Scientist: This site is all loops, with acidic side chains scattered among small hydrophobic patches. How does a nanobody grip such a surface? The target is actin-related protein 2/3 complex subunit 3, from leotiomyceta.

Target sequence: MPAYHSVFLDEPNQQLIGNFALLPLRTRTRGPAQQLPALAGVTELDIEPSNESYDPLDEILSLFRANTFFRNFEIKGPADRVLIYGILYVSEALSKIKPGMSKRDAEKSVMNSALDTNFAIPGDAGFPLNQMFEPPRDRNEAEVLRQYIMQMRQELAVRLLNRVYGDASGQPSKWWLSFQKRKFMGKAL

Starting nanobody: AVQLQASGGGFVQPGGSLRLSCAASGFTVYYAIMGWFRQAPGKEREFVSAIGRRSDKTYYADSVKGRFTISRDNSKNTVYLQMNSLRAEDTATYYCARDLAFGSDLDSLQELVDVWGQGTQVTVSS

A model of the two together, with the target as the first chain:
Amino acid sequence: MPAYHSVFLDEPNQQLIGNFALLPLRTRTRGPAQQLPALAGVTELDIEPSNESYDPLDEILSLFRANTFFRNFEIKGPADRVLIYGILYVSEALSKIKPGMSKRDAEKSVMNSALDTNFAIPGDAGFPLNQMFEPPRDRNEAEVLRQYIMQMRQELAVRLLNRVYGDASGQPSKWWLSFQKRKFMGKAL
Amino acid sequence: AVQLQASGGGFVQPGGSLRLSCAASGFTVYYAIMGWFRQAPGKEREFVSAIGRRSDKTYYADSVKGRFTISRDNSKNTVYLQMNSLRAEDTATYYCARDLAFGSDLDSLQELVDVWGQGTQVTVSS
Repeated sequence: MPAYHSVFLDEPNQQLIGNFALLPLRTRTRGPAQQLPALAGVTELDIEPSNESYDPLDEILSLFRANTFFRNFEIKGPADRVLIYGILYVSEALSKIKPGMSKRDAEKSVMNSALDTNFAIPGDAGFPLNQMFEPPRDRNEAEVLRQYIMQMRQELAVRLLNRVYGDASGQPSKWWLSFQKRKFMGKAL
Repeated sequence: AVQLQASGGGFVQPGGSLRLSCAASGFTVYYAIMGWFRQAPGKEREFVSAIGRRSDKTYYADSVKGRFTISRDNSKNTVYLQMNSLRAEDTATYYCARDLAFGSDLDSLQELVDVWGQGTQVTVSS
């Protein structure tokens, strides 16, 4: 199975902090991301890469299964670093959902973690991929990057929960839970 | 329904030129990675060219670099392949395609295609 790389690698005029791309997002969470239009005529679960509002968070969730098996992922550009971070975050969020857990309990656990401001960014001692990610140049860039990653974490948490609890059963998807023990690139946030 | 309609193939002498067109319906080509692939009789389908999402960045197989040019006309929702200095080894059925993502290498790109056009025949013969 081939490794999947970001469709956003060629996006023009990418704002970078270090070598991390601050790609536009479809989100209502406040932060530095350029905003993409809300969906029209298609649901979040059915969005395709060719939609103008398809964003890197849709991509992270759609490529999670395919990429979570790789221990050596070749980075082709800054958009792939967004993809890597997102896949690692989805793995962390999934780890908080237990078999049989209600949607309400999963929302509390996952969203409490997503809202926590105490997470590592590139350059921090606790960040697992400092060898592949360049740190922000100064404190202003670090704050912008932290706010962008907060937008990613909060929005991914919501979108993940919608997929894990996407049927009428009230139970978490066995398909999603089957990936809980996988370690993309051998790393965890 | 998402569809890709390739056209513009034909018979041409070596050194000649052809322009292939790929008209898309059901989605906007500007927001997709679009590519051309080809398959000669008895050979595997191979990558020819691609153009990036929301980008003018283009990619070419080494065998066609400098001779072929991929382009996009957003007003017509159409992708083109201008083929110049054609050679006998360019004889193939040419397929346009929409890719879901970039792959690790050229061979993996065709595994990432989610929509294929029906092919158009290009024959280069003296």

Colleague: We can compare variants, though every structure and outcome here is a model's prediction, not a measurement. Each round modifies the incumbent, the best design so far, and is judged against it. Numbering is sequential along each chain and follows no antibody scheme.

Scientist: What does R98S+S108W do? In CDR3, R98 forms a salt bridge with target E48 and a hydrogen bond to target S50, while S108 rests on target P2.

Colleague: The pair ranks lower, with no reliable binding pose. Losing the salt bridge or adding bulk could each be responsible.

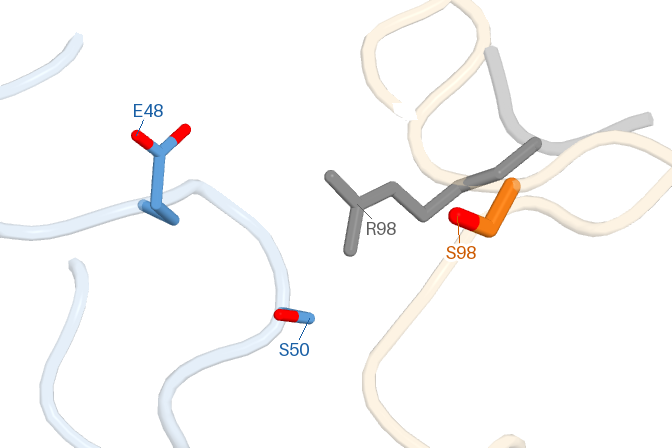
R98S beside target E48 and S50, with the old side chain gray, the new one orange and target residues blue. These views use one predicted model apiece and draw its polar contacts as dashes; the text counts only contacts that most of the models share.

Scientist: And F102G? F102 lies against target H5, L9 and D10, and shares a backbone hydrogen bond with that histidine.

Colleague: It ranks worse, and the nanobody's placement becomes uncertain. Glycine can still make backbone bonds, so lost ring packing or added flexibility probably explains it.

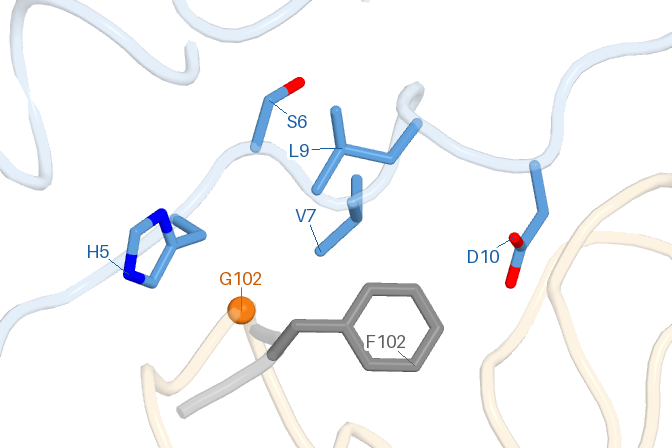
F102G with target H5, S6, V7, L9 and D10.

Scientist: Binder E111 touches target P2. How does E111W fare?

Colleague: It ranks lower. No dependable pose emerges; perhaps the indole is too large there.

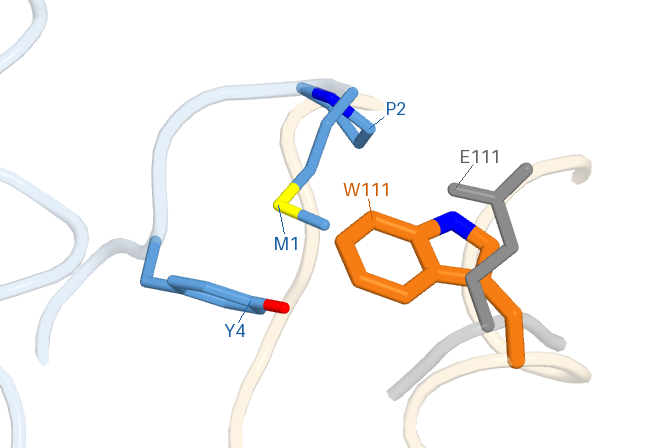
E111W near target M1, P2 and Y4.

Scientist: What about F102Y, adding a hydroxyl to the ring against target H5, L9 and D10?

Colleague: That ranks higher and becomes the incumbent. Y102 keeps the backbone bond, packs against target V7, L9 and D10, and hydrogen-bonds to that aspartate. Tyrosine seems to suit a hydrophobic patch with an acidic edge.

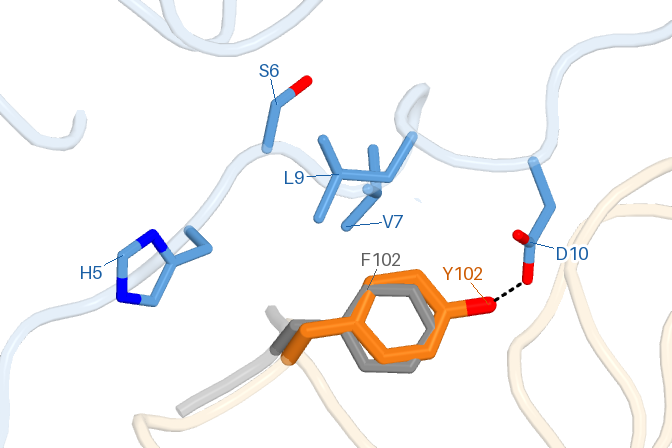
F102Y with target H5, S6, V7, L9 and D10.

Scientist: Y102F+G103D removes that hydroxyl and replaces a glycine that grazes target A3, H5 and K76. What happens?

Colleague: It ranks far worse, without a trustworthy pose. Restoring phenylalanine alone would merely return to the start, so the aspartate probably adds a penalty.

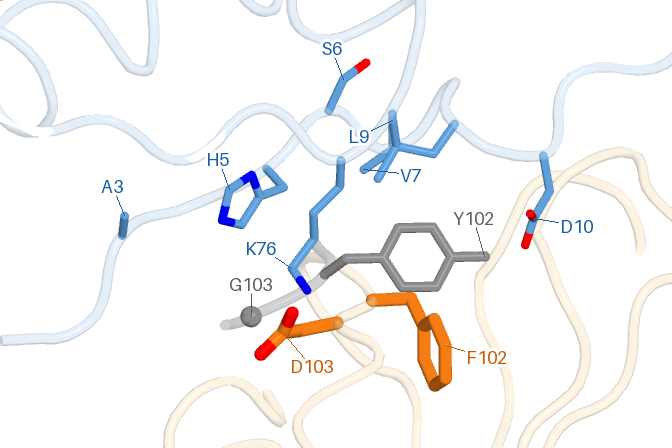
Y102F+G103D laid onto the earlier design's pose, with target A3, H5, S6, V7, L9, D10 and K76.

Scientist: And F27L+Q110I? F27, in CDR1, leans on target S50; Q110 has no stable target contact.

Colleague: This ranks better, and both substitutions carry forward. L27 only brushes target E48 and S50, and I110 makes no lasting contact. Binder T28 gains a backbone hydrogen bond to target S50, while binder R53 and S55 lose bonds to the target's backbone. CDR1 may settle differently, but neither substitution can be credited alone.

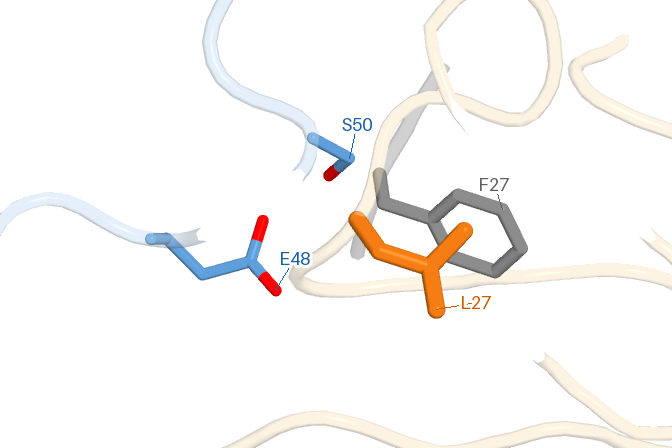
F27L beside target E48 and S50.

Scientist: What of Y102L, replacing the ring that meets target V7, L9 and D10?

Colleague: It ranks far lower, and the pose is uncertain. Leucine lacks both the flat ring and the hydroxyl, suggesting that hydrophobicity alone is insufficient.

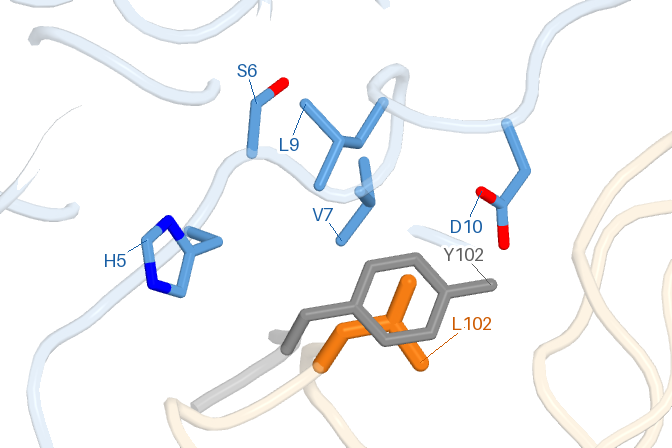
Y102L with target H5, S6, V7, L9 and D10.

Scientist: D99, in CDR3, makes no consistent target contact. What does D99V do?

Colleague: It ranks far higher and joins the incumbent. V99 has no consistent contact either, so contacts don't explain the gain. Valine might stabilize the loop, or removing a negative charge might ease the approach to an acidic site.

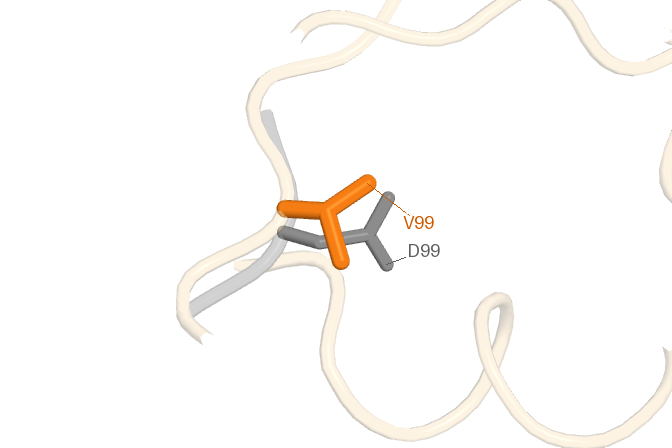
D99V, with no target residue close enough to draw.

Scientist: And S108K? In this incumbent, S108 no longer holds a steady contact with the target.

Colleague: The variant ranks worse. Lysine finds no regular partner, leaving the drop unexplained.

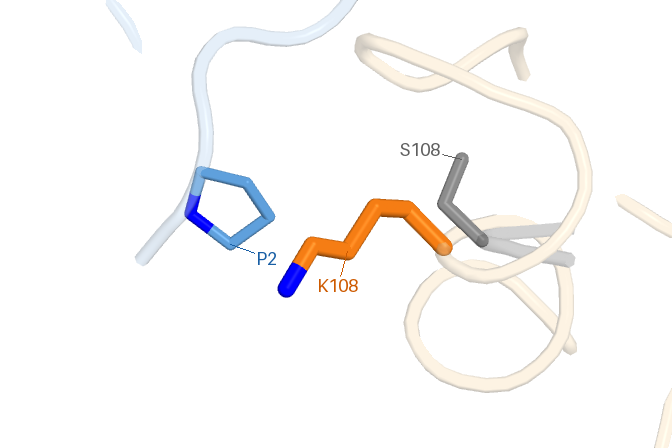
S108K near target P2.

Scientist: Binder A101 sits against target Y4. How does A101L compare?

Colleague: It ranks lower, although leucine keeps that contact and also reaches target L63. The extra bulk may strain the loop beside binder Y102; touching more residues need not mean fitting better.

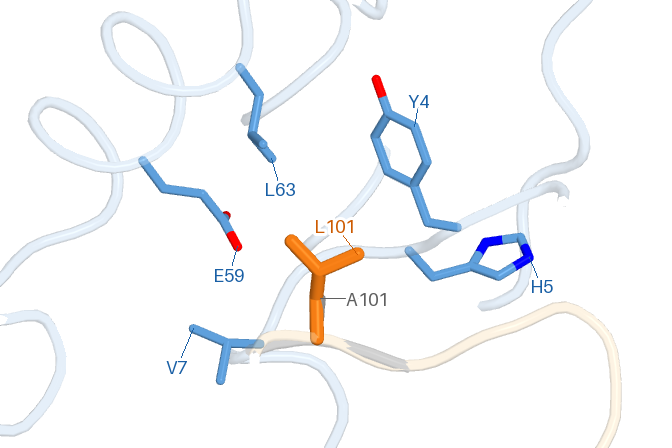
A101L with target Y4, H5, V7, E59 and L63.

Scientist: What about R98K, where the arginine pairs with target E48?

Colleague: That ranks far worse. Lysine loses the salt bridge and only skims target S50. Binder T28 loses its bond too, and binder R53 trades packing on target F8 for backbone bonds to target P49 and N51. Arginine's reach and forked tip apparently matter beyond its charge.

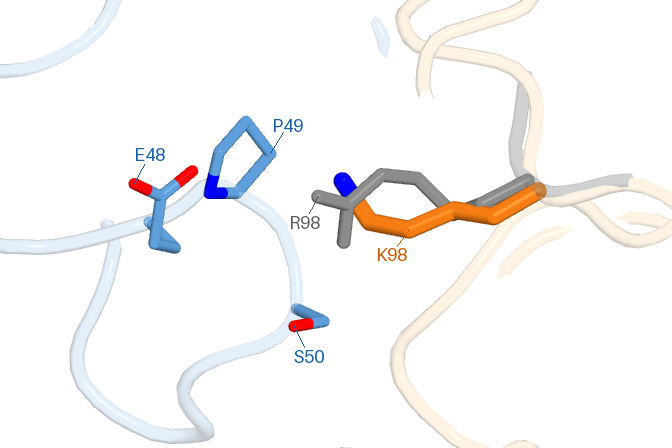
R98K beside target E48, P49 and S50.

Scientist: And L27H+G103D? L27 lightly touches target E48 and S50, as G103 does target A3, H5 and K76.

Colleague: Together they rank far lower. H27 packs against target S50, and D103 against target P2 and A3, bonding to the latter's backbone. Other hydrogen bonds form, but binder T28 and S104 lose theirs to target S50 and K76. Both rounds containing G103D fall sharply, which casts suspicion on it, though H27 may contribute here.

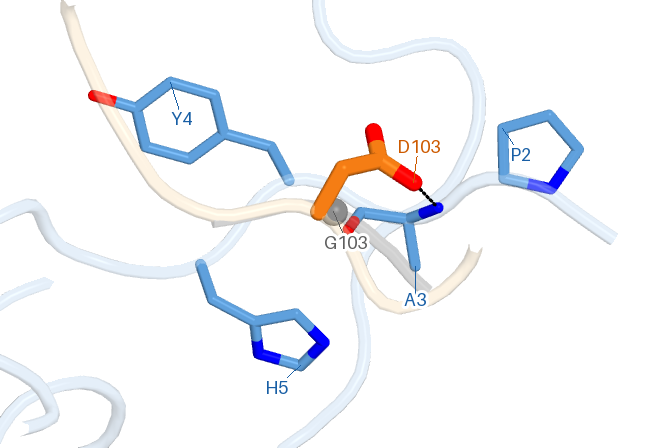
G103D with target P2, A3, Y4 and H5.

Scientist: What does Y102R do, given that the tyrosine hydrogen-bonds to target D10 and covers target V7 and L9?

Colleague: It ranks far worse. Arginine keeps the backbone bond, packs against target H5 and L9, and forms a salt bridge with target D10, but leaves target V7. A charge pair seemingly cannot replace the ring's fit.

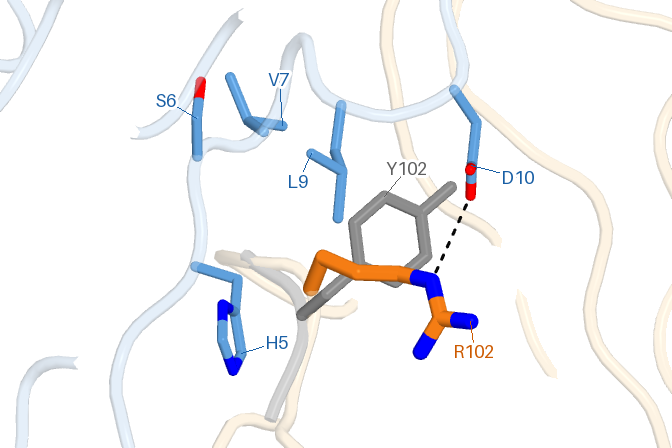
Y102R with target H5, S6, V7, L9 and D10.

Scientist: How about Y31H+S55E? Y31 lies on target S50 and E52, while S55, in CDR2, just reaches target D10.

Colleague: This pair ranks lower. H31 keeps the same partners, and E55 has no stable contact. The smaller ring or repulsion from the target's acids could be the cause.

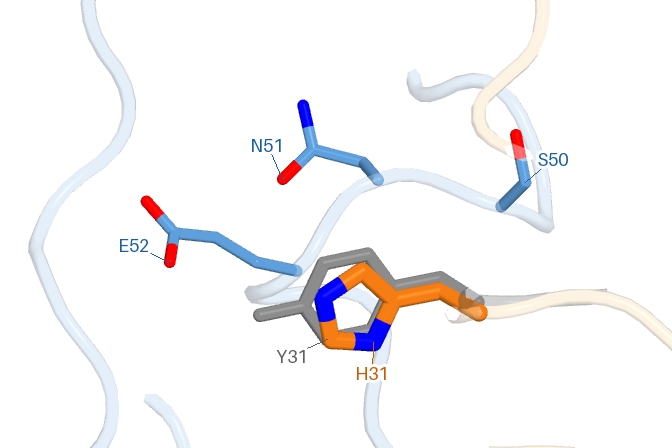
Y31H beside target S50, N51 and E52.

Scientist: And D105N, at a CDR3 position with no persistent target contact?

Colleague: It ranks about the same, so the incumbent stays. Asparagine also finds no steady partner. Removing a negative charge evidently does not help everywhere.

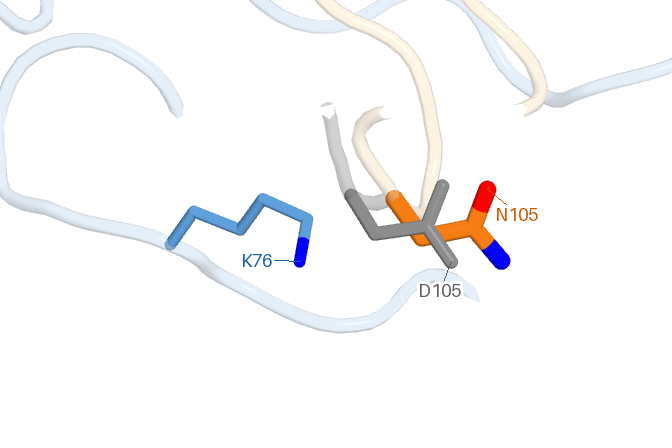
D105N near target K76.

Scientist: I33, in CDR1, presses against target V7. What happens with I33G?

Colleague: It ranks far lower, with no convincing pose. Glycine probably gives up useful hydrophobic packing and may loosen the nanobody's backbone.

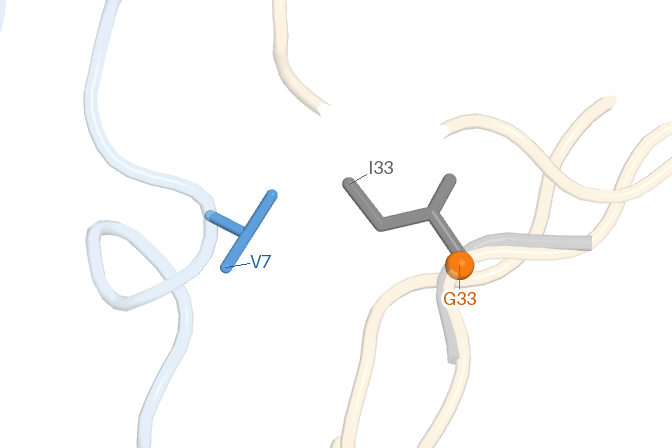
I33G beside target V7.

Scientist: Which design leads overall?

Colleague: The one carrying F27L+D99V+F102Y+Q110I. It ranks far higher than the start, and its interface is predicted with confidence.

Its sequence: AVQLQASGGGFVQPGGSLRLSCAASGLTVYYAIMGWFRQAPGKEREFVSAIGRRSDKTYYADSVKGRFTISRDNSKNTVYLQMNSLRAEDTATYYCARVLAYGSDLDSLIELVDVWGQGTQVTVSS

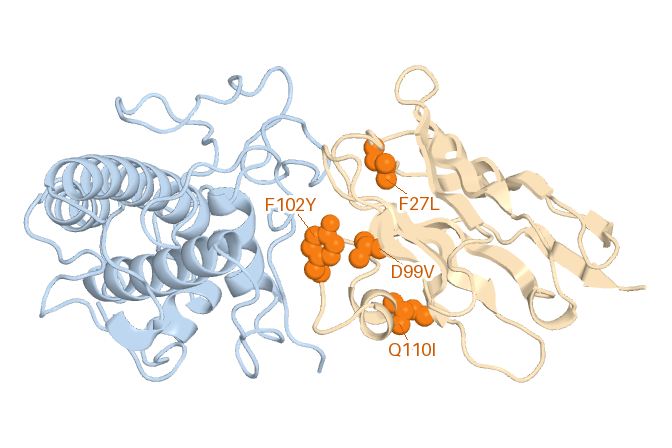
The whole final complex, with the target pale blue, the binder pale orange and side chains that differ from the start as orange spheres.

Scientist: So what does this target want from a binder?

Colleague: The predictions favor an aromatic ring at binder position 102, preferably tyrosine, to cover target V7 and L9 and bond to target D10. They also favor arginine at 98 for target E48, a hydrophobic side chain such as isoleucine at 33 for target V7, small alanine at 101 and probably glycine at 103. Valine is much preferred to aspartate at 99, despite making no steady contact, and L27 with I110 helps as a pair.

In the modelled interface, binder R53 and R54 pair with target E11, and binder K57 and Y59 engage target D10, though no round tests them.

The predictions argue against stripping side chains from 33 or 102, putting leucine or arginine at 102, swapping arginine for lysine at 98, and introducing larger residues at 101, 108 or 111.